Substitutions in a minibinder against a Legionella DUF1330 protein

The target is a DUF1330 domain-containing protein from Legionella.

Target sequence: MQLIELFLPVYDNNNKKIPADLFKQTYDELIDEFGGLTAYTRAPMQGFWQKENDKVVKDELIIYEVMDDHFSSKWWHNYRTCLETRFKQERLIIRTHAIKLL

Starting minibinder sequence: SLSPEKRARAFKMRKQIMDKLRENLSEKGREELEDLRAEYAAPGGKAFMGFLKDLAKLSEKNGKVVAKAMGDVFAKYSKKEVEEFLKHVSQ

The predicted pose of the binder on its target:
Amino acid sequence: MQLIELFLPVYDNNNKKIPADLFKQTYDELIDEFGGLTAYTRAPMQGFWQKENDKVVKDELIIYEVMDDHFSSKWWHNYRTCLETRFKQERLIIRTHAIKLL
Amino acid sequence: SLSPEKRARAFKMRKQIMDKLRENLSEKGREELEDLRAEYAAPGGKAFMGFLKDLAKLSEKNGKVVAKAMGDVFAKYSKKEVEEFLKHVSQ
């Protein structure tokens, strides 16, 4: 079984906030495919941005985490390509590692 | 658009169908299944009936296994639950 982490940007390459509908579409697709998803944001560094809050917002990520019990690198390659188009990214980071459920 | 409970049931039914396909297809049929699944990577679960139809079209042997897998899984659920599933996965 593989644990899959999708690292989704909050802002596009023009510093425009990516529409919430694209995250909802991705969330629904992953729930339908894998049966469950954990979503969280990587918190910005607090206290270091007192002069320029915009820098902290640009570093924010949304992480979608799923478990895949029939891992296919072809499937994930094709899905990553779809997400790269959707999120206008040349490379979207997806990490995988083996896990065991107790 | 589905409630969390209905969505969870739909996922369980899909998984049960996939498990039966993986168990009962020939080696060639299993390769075809995984290749087709990869082609349907997006837009995810809404294409599941299309995936099953394409798999079934590849050979008469695949078609028989697909039909049996669906029938065996649907027998475990109420008519209403099967109708909800089919509505969800046919789009």
């Amino acid at each position: 079984m593989q644990l899959i982490e999708l690292f989704l940007p909050v802002y596009d390459n023009n510093n425009k906030k990516i529409p919430a509908d694209l995250f909802k579409q991705t969330y629904d697709e992953l729930i339908d495919e894998f049966g469950g998803l954990t979503a969280y944001t990587r918190a910005p560094m607090q206290g270091f941005w007192q002069k320029e809050n915009d820098k902290v917002v640009k570093d924010e990520l949304i992480i979608y985490e799923v478990m895949d019990d029939h891992f296919s690198s072809k499937w994930w390659h094709n899905y990553r390509t779809c997400l790269e188009t959707r999120f206008k990214q040349e490379r979207l980071i997806i990490r995988t590692h083996a896990i065991k459920l107790l | 658009s589905l409630s969390p409970e209905k969505r969870a049931r739909a996922f369980k039914m899909r998984k049960q169908i996939m498990d039966k396909l993986r168990e009962n297809l020939s080696e060639k049929g299993r390769e075809e299944l995984e290749d087709l699944r990869a082609e349907y990577a997006a837009p995810g679960g809404k294409a599941f009936m299309g995936f099953l139809k394409d798999l079934a079209k590849l050979s008469e042997k695949n078609g028989k296994v697909v039909a049996k897998a669906m029938g065996d899984v649907f027998a475990k659920y109420s008519k209403k639950e099967v109708e909800e599933f089919l509505k969800h996965v046919s789009q």

All structures and binding outcomes described here are predictions from a model, and none has been measured.

The first mutant carries R22→F and A42→I, and it ranks lower than the starting binder, which remains the parent sequence. On the binder's first helix, F22 rests against target H70 just as the arginine does. On its second helix, A42 fits against target C82, whereas I42 finds no stable partner. A branched side chain may be too bulky for that spot, though the effects of the two substitutions cannot be separated.

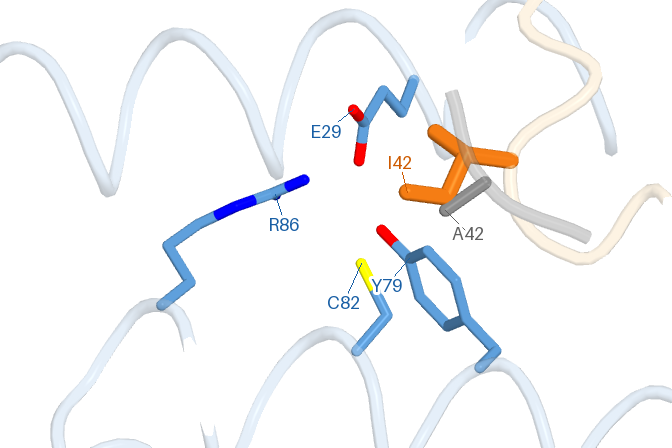
A42→I near target Y79 and C82, with the old side chain in gray, the new one in orange and target residues in blue. Each close-up shows one of several predicted models, with close polar atoms joined by dashes; a bond that most other predictions lack is treated as absent in the text.

Combining F11→L, R14→G, K15→N and G44→R gives a mutant that ranks far lower. In the parent sequence's first helix, F11 lies against target E33, F34 and G35, R14 forms a salt bridge with target E33 and a hydrogen bond to the backbone of target D32, and K15 pairs with target D69. Binder G44, in a loop, has no lasting contact. The mutant cannot be placed reliably on the target, plausibly because it loses an aromatic ring and two charges facing acidic residues.

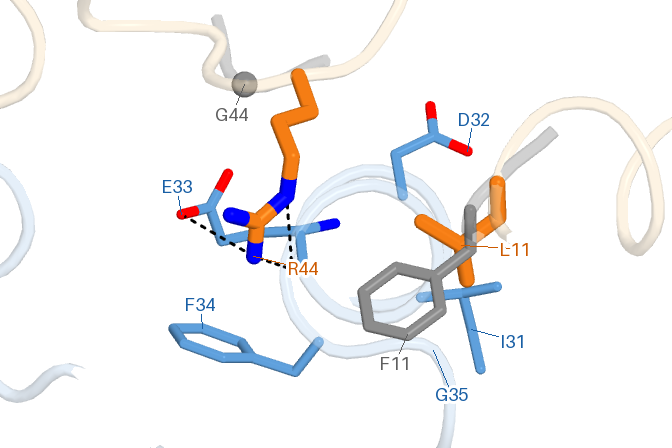
F11→L and G44→R, shown with target residues I31 through G35.

With R7→G and R14→E, both in the first helix, the design ranks far lower than the parent sequence. Binder R7 normally forms salt bridges with target D28 and D32 and leans on target I31. Glycine has no side chain to do this, while glutamate at position 14 would face the like charge of target E33. Lost attraction and added repulsion are a reasonable explanation, although the mutant's position on the target is uncertain.

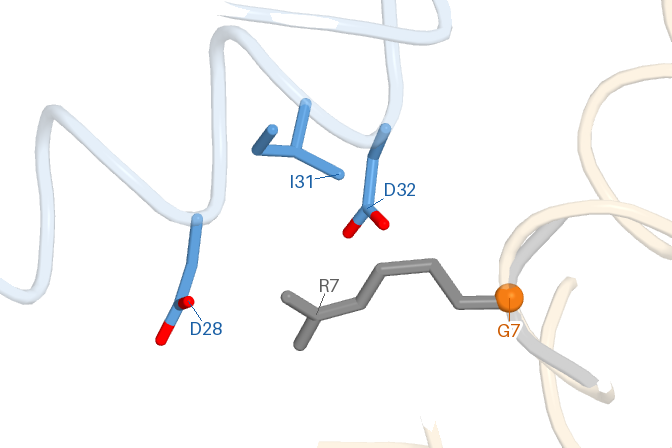
R7→G overlaid on the parent sequence's pose, beside target D28, I31 and D32.

The next mutant has F11→R, R37→E, A41→G and A42→G, and it too ranks far lower. No dependable complex emerges, so only the old contacts offer clues. In the binder's second helix, R37 pairs with target E33 and lies against target W75, while A41 nestles among target W75, N78 and Y79. Reversing the charge would oppose E33, and adjacent glycines could both remove packing surface and loosen the helix.

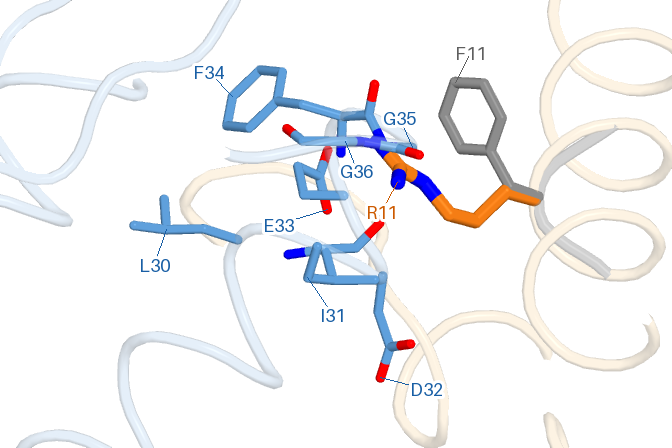
F11→R superimposed on the parent sequence's pose, with target residues L30 through G36.

Substituting R37→Q and E39→D in the second helix leaves the design ranked far lower. Binder Q37 only grazes target E33 and W75, where arginine supplies a salt bridge and packing, and binder A41 loses its contact with target N78. Position 39 is at the margin of the interface with either acid. The loss of arginine's charge and reach is therefore the likelier cause.

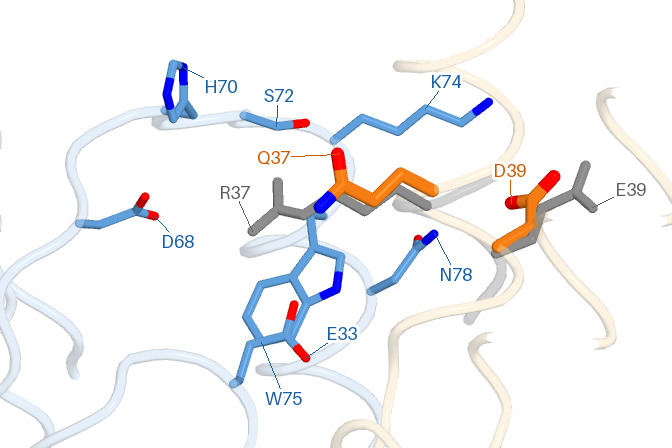
R37→Q and E39→D with target E33, K74, W75 and N78.

A mutant bearing F11→L, R14→A, R37→H and E39→L ranks far lower as well. Its placement is too doubtful to show new contacts. Both binder arginines that pair with target E33 are gone, and neither alanine nor a mostly neutral histidine is likely to replace them. The missing ring at position 11 may add to the cost.

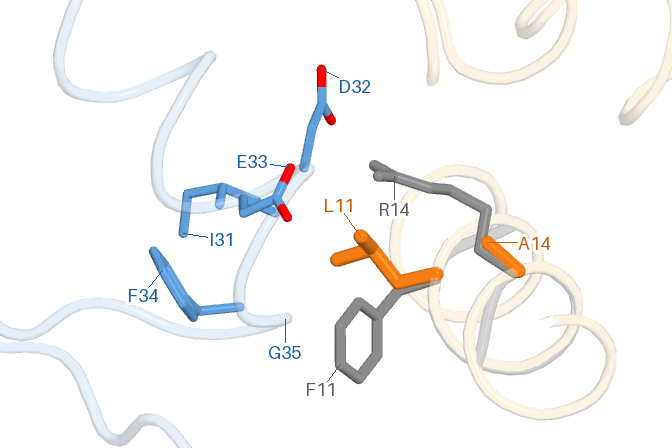
F11→L and R14→A laid over the parent sequence's pose, near target residues I31 through G35.

When R22→H comes with D35→K, the mutant ranks far lower. In the parent sequence, R22 touches target H70, and D35 on the second helix makes a salt bridge with target K74. The model settles on no clear arrangement for the mutant, but lysine at position 35 would be expected to repel K74. Although much of this target surface is acidic, charge has to be matched locally.

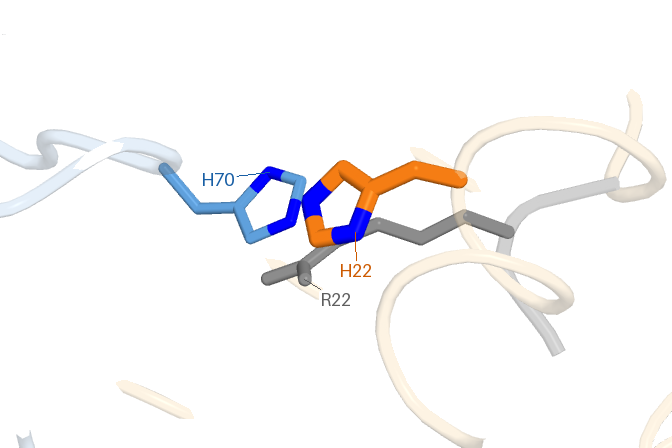
R22→H beside target H70.

The pair R14→D and R37→Y also ranks far lower than the parent sequence. Once more target E33 is deprived of both arginine partners, this time in exchange for an acid and a neutral ring. That probably undermines the electrostatic match, though there is no trustworthy structure of the mutant complex to confirm it.

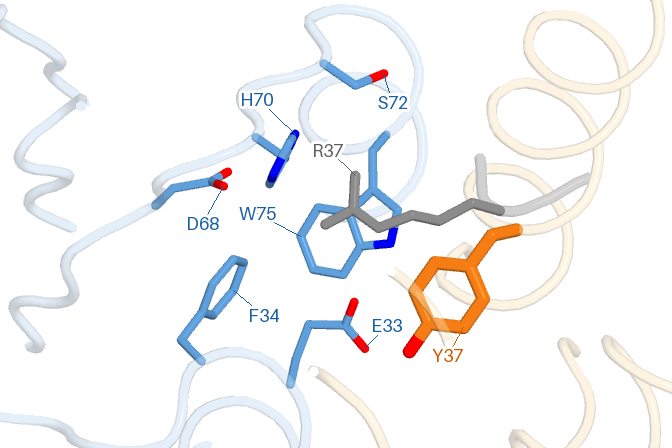
R37→Y placed on the parent sequence's pose, with target E33, H70 and W75 among the surrounding residues.

Introducing R37→E and A38→D produces a mutant that ranks far lower, so the starting binder is still the parent sequence. Its A38 sits against target K74 and W75 and makes a backbone hydrogen bond to target N78. Aspartate would push a charge into that close packing, next to a glutamate likely to repel target E33. This is inferred from the old contacts, since the mutant's docking is unresolved.

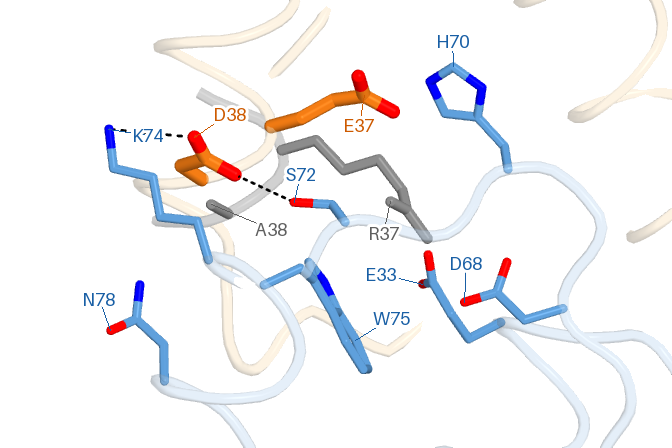
A38→D and R37→E near target E33, K74, W75 and N78.

The mutant with F11→Y and G44→P ranks higher and becomes the parent sequence. Binder Y11 keeps the packing against target E33, F34 and G35 and adds a hydrogen bond to the backbone of F34. In the binder's loop, P44 meets target E29 and Y79, where glycine has no stable contact. Proline may also stiffen the loop. Both substitutions add interactions, so either or both could account for the gain.

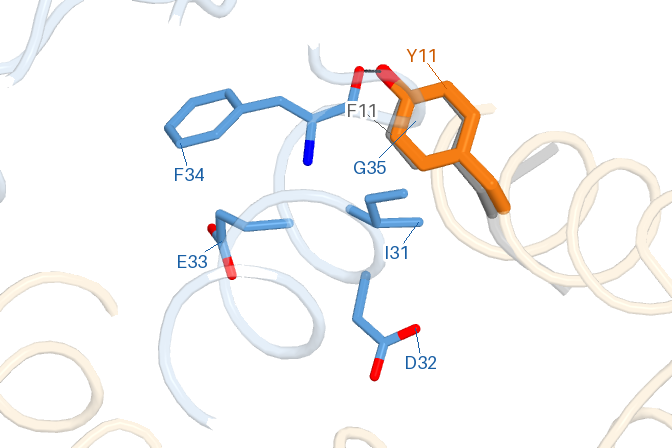
F11→Y alongside target E33, F34 and G35.

Adding K20→F and P43→R gives a design that ranks higher again, and both are carried forward. Position 20, in the first helix, has no consistent target contact before or after. In the loop, R43 gives up proline's faint touch on target C82. Binder R7 also loses a hydrogen bond to the backbone of target D28, and binder P44 no longer rests on target Y79. The contacts do not explain this improvement.

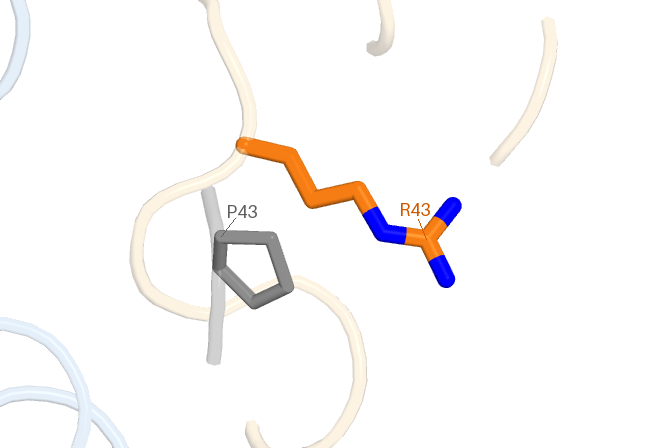
P43→R with the old binder overlaid on the new pose and no target residue near enough to draw.

Against this new parent sequence, Y11→I with A41→S ranks far lower. Binder I11 touches target I31 and G35 but lacks tyrosine's contacts with target E33 and F34. Binder S41 stays against target W75 and Y79 and hydrogen bonds to the W75 backbone, yet no longer packs against N78. Binder R7 also leaves target I31, and the salt bridge from binder K15 to target D69 breaks. These wider changes suggest that an aromatic ring at position 11 helps seat the first helix.

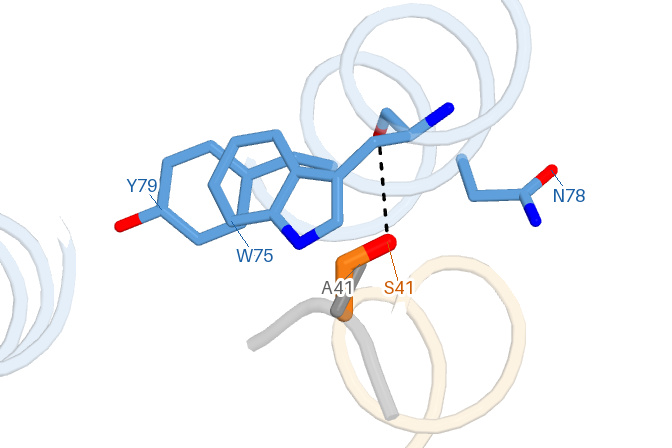
A41→S among target W75, N78 and Y79.

A mutant combining Y11→Q and R37→Y ranks far lower. Binder Q11 lies against target D32 and G35, without the ring's hold on E33 and F34. Binder Y37 still reaches target E33 and W75, but offers E33 a hydrogen bond in place of a salt bridge. New hydrogen bonds from binder R14 to the backbone of target D32, and from binder E34 to target H70, apparently cannot make up for the lost ring and charge.

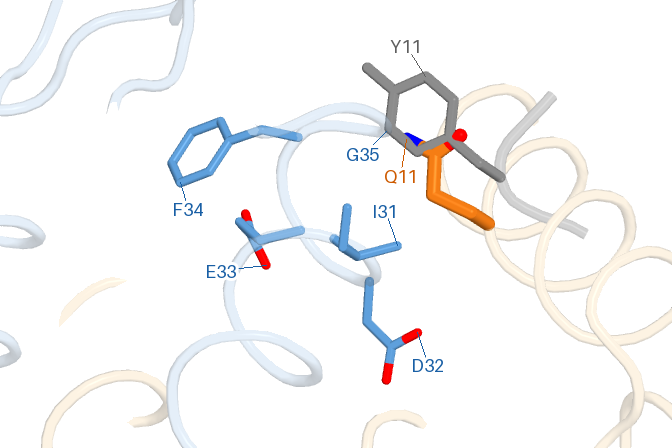
Y11→Q with target residues I31 through G35.

Together, K6→E, Y11→F, A47→N and E84→D rank higher, and this mutant takes over as the parent sequence. The restored F11 packs against target F34 and G35, without tyrosine's hydrogen bond or its contact with target E33, so the hydroxyl appears dispensable. Binder positions 6 in the first helix, 47 in a loop and 84 in the fifth helix make no persistent target contact in either form. The contacts leave the gain unexplained, and it does not show that phenylalanine itself is preferable to tyrosine.

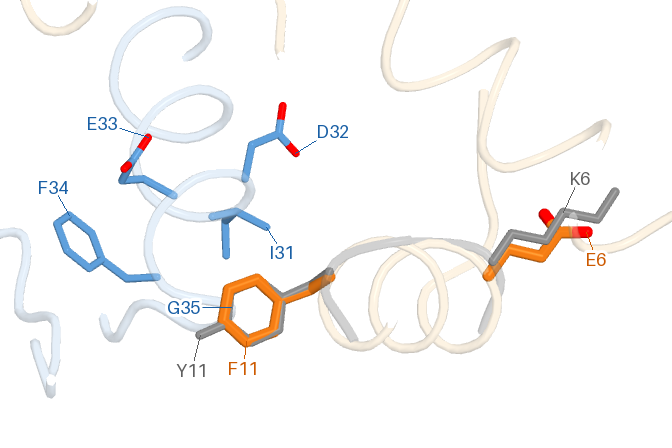
Y11→F and K6→E, shown with target residues I31 through G35.

With K15→Q and E39→G, the design ranks lower. Binder K15 forms a salt bridge with target D69, whereas Q15 merely brushes target E33. Position 39 only skims target N78 with either residue. The missing charge pair is the most visible explanation, though glycine could also destabilize the second helix without changing any contact.

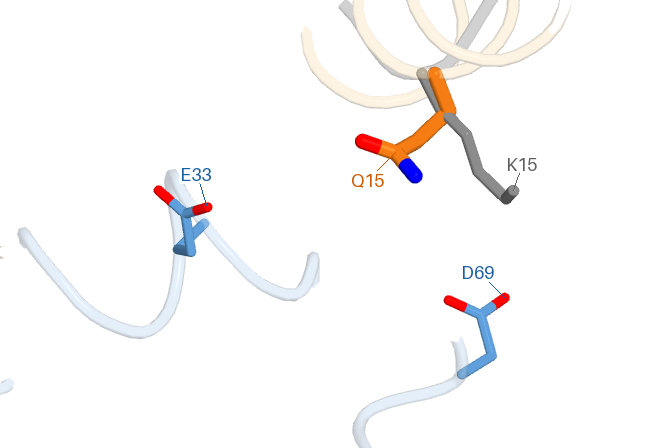
K15→Q with target E33 and D69.

The substitutions R7→K and A41→I yield a mutant that ranks far lower. Although lysine keeps the positive charge, K7 holds none of arginine's contacts with target D28, I31 and D32. Arginine's broad guanidinium group may be better able to span two acids. Binder I41 remains against target W75 and Y79 but loses N78, so extra bulk there may contribute too.

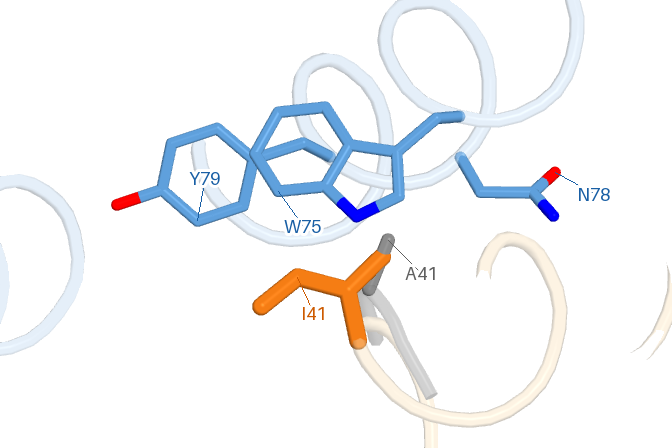
A41→I next to target W75, N78 and Y79.

Another mutant brings together R7→K, F11→I, R22→S and E34→Q, and ranks far lower. Here binder K7 pairs with target D28 alone, and I11 shifts from target F34 and G35 to I31. Binder S22 hardly reaches target H70, while Q34 in the second helix makes only glancing contacts. Elsewhere, binder A38 loses target W75, and binder D19 hydrogen bonds to target H70 but approaches the like charge of target D69. The result fits a preference for arginine at 7 and a ring at 11, without isolating either.

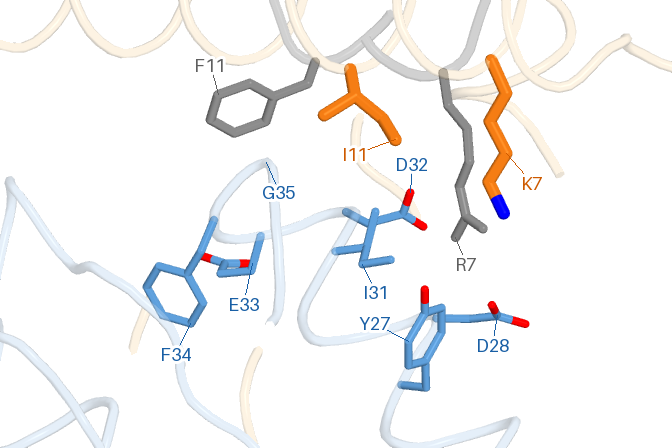
F11→I and R7→K near target D28, I31, D32, F34 and G35.

Carrying R7→H, D35→E, R37→Y and E39→Q, the design ranks far lower than the parent sequence. Binder H7 touches target I31 and hydrogen bonds to D32, and binder Y37 packs against target E33 and W75 with a hydrogen bond to E33, but neither forms arginine's salt bridges. Binder E35 preserves the pairing with target K74, and Q39 stays peripheral. Binder R14, A42 and P44 gain packing against target D32, N78 and C82, respectively, which seems a poor exchange for the lost charge pairs.

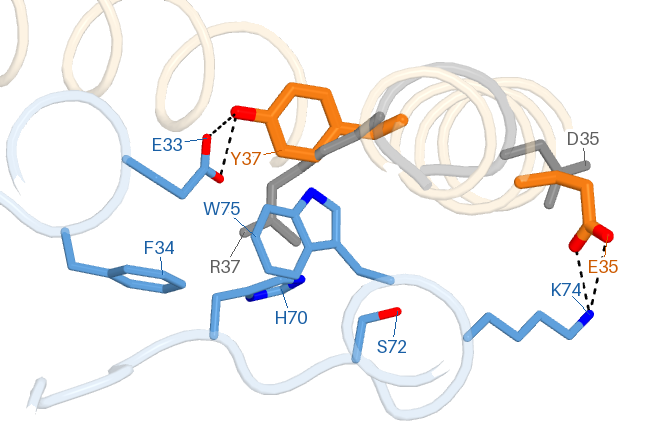
R37→Y and D35→E with target E33, K74 and W75.

The best design overall is the standing parent sequence, which ranks far higher than the start and has a confidently predicted interface. It carries K6→E, K20→F, P43→R, G44→P, A47→N and E84→D, with position 11 back at phenylalanine.

Final sequence: SLSPEERARAFKMRKQIMDFLRENLSEKGREELEDLRAEYAARPGKNFMGFLKDLAKLSEKNGKVVAKAMGDVFAKYSKKEVEDFLKHVSQ

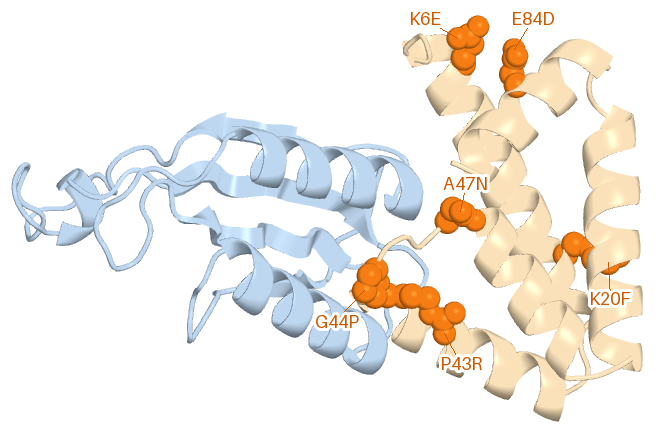
The whole final complex, with the target in pale blue, the binder in pale orange and side chains that differ from the start as orange spheres.

The predictions favor a binder that meets this target's acidic residues with well-placed positive charges: arginine at 7 for target D28 and D32, arginines at 14 and 37 for target E33, and lysine at 15 for target D69. They also favor an acid at binder position 35, opposite target K74, and phenylalanine or tyrosine at 11, against target F34 and G35. Small alanines at binder positions 38, 41 and 42 suit the close approach to the target helix bearing W75, N78, Y79 and C82. In the final model, binder R22 and K46 also rest on target H70 and E29, respectively, and binder H88 hydrogen bonds to target D32.

The changes to avoid, according to the predictions, are removing or reversing those paired charges, replacing R7 with lysine or histidine, giving up the ring at 11, and exchanging the alanines for glycine or for bulkier or polar residues. Because every mutant carries several substitutions, these preferences are inferred from patterns across mutants. The favored design keeps the original interface side chains and differs only in loops and at positions with no stable target contact.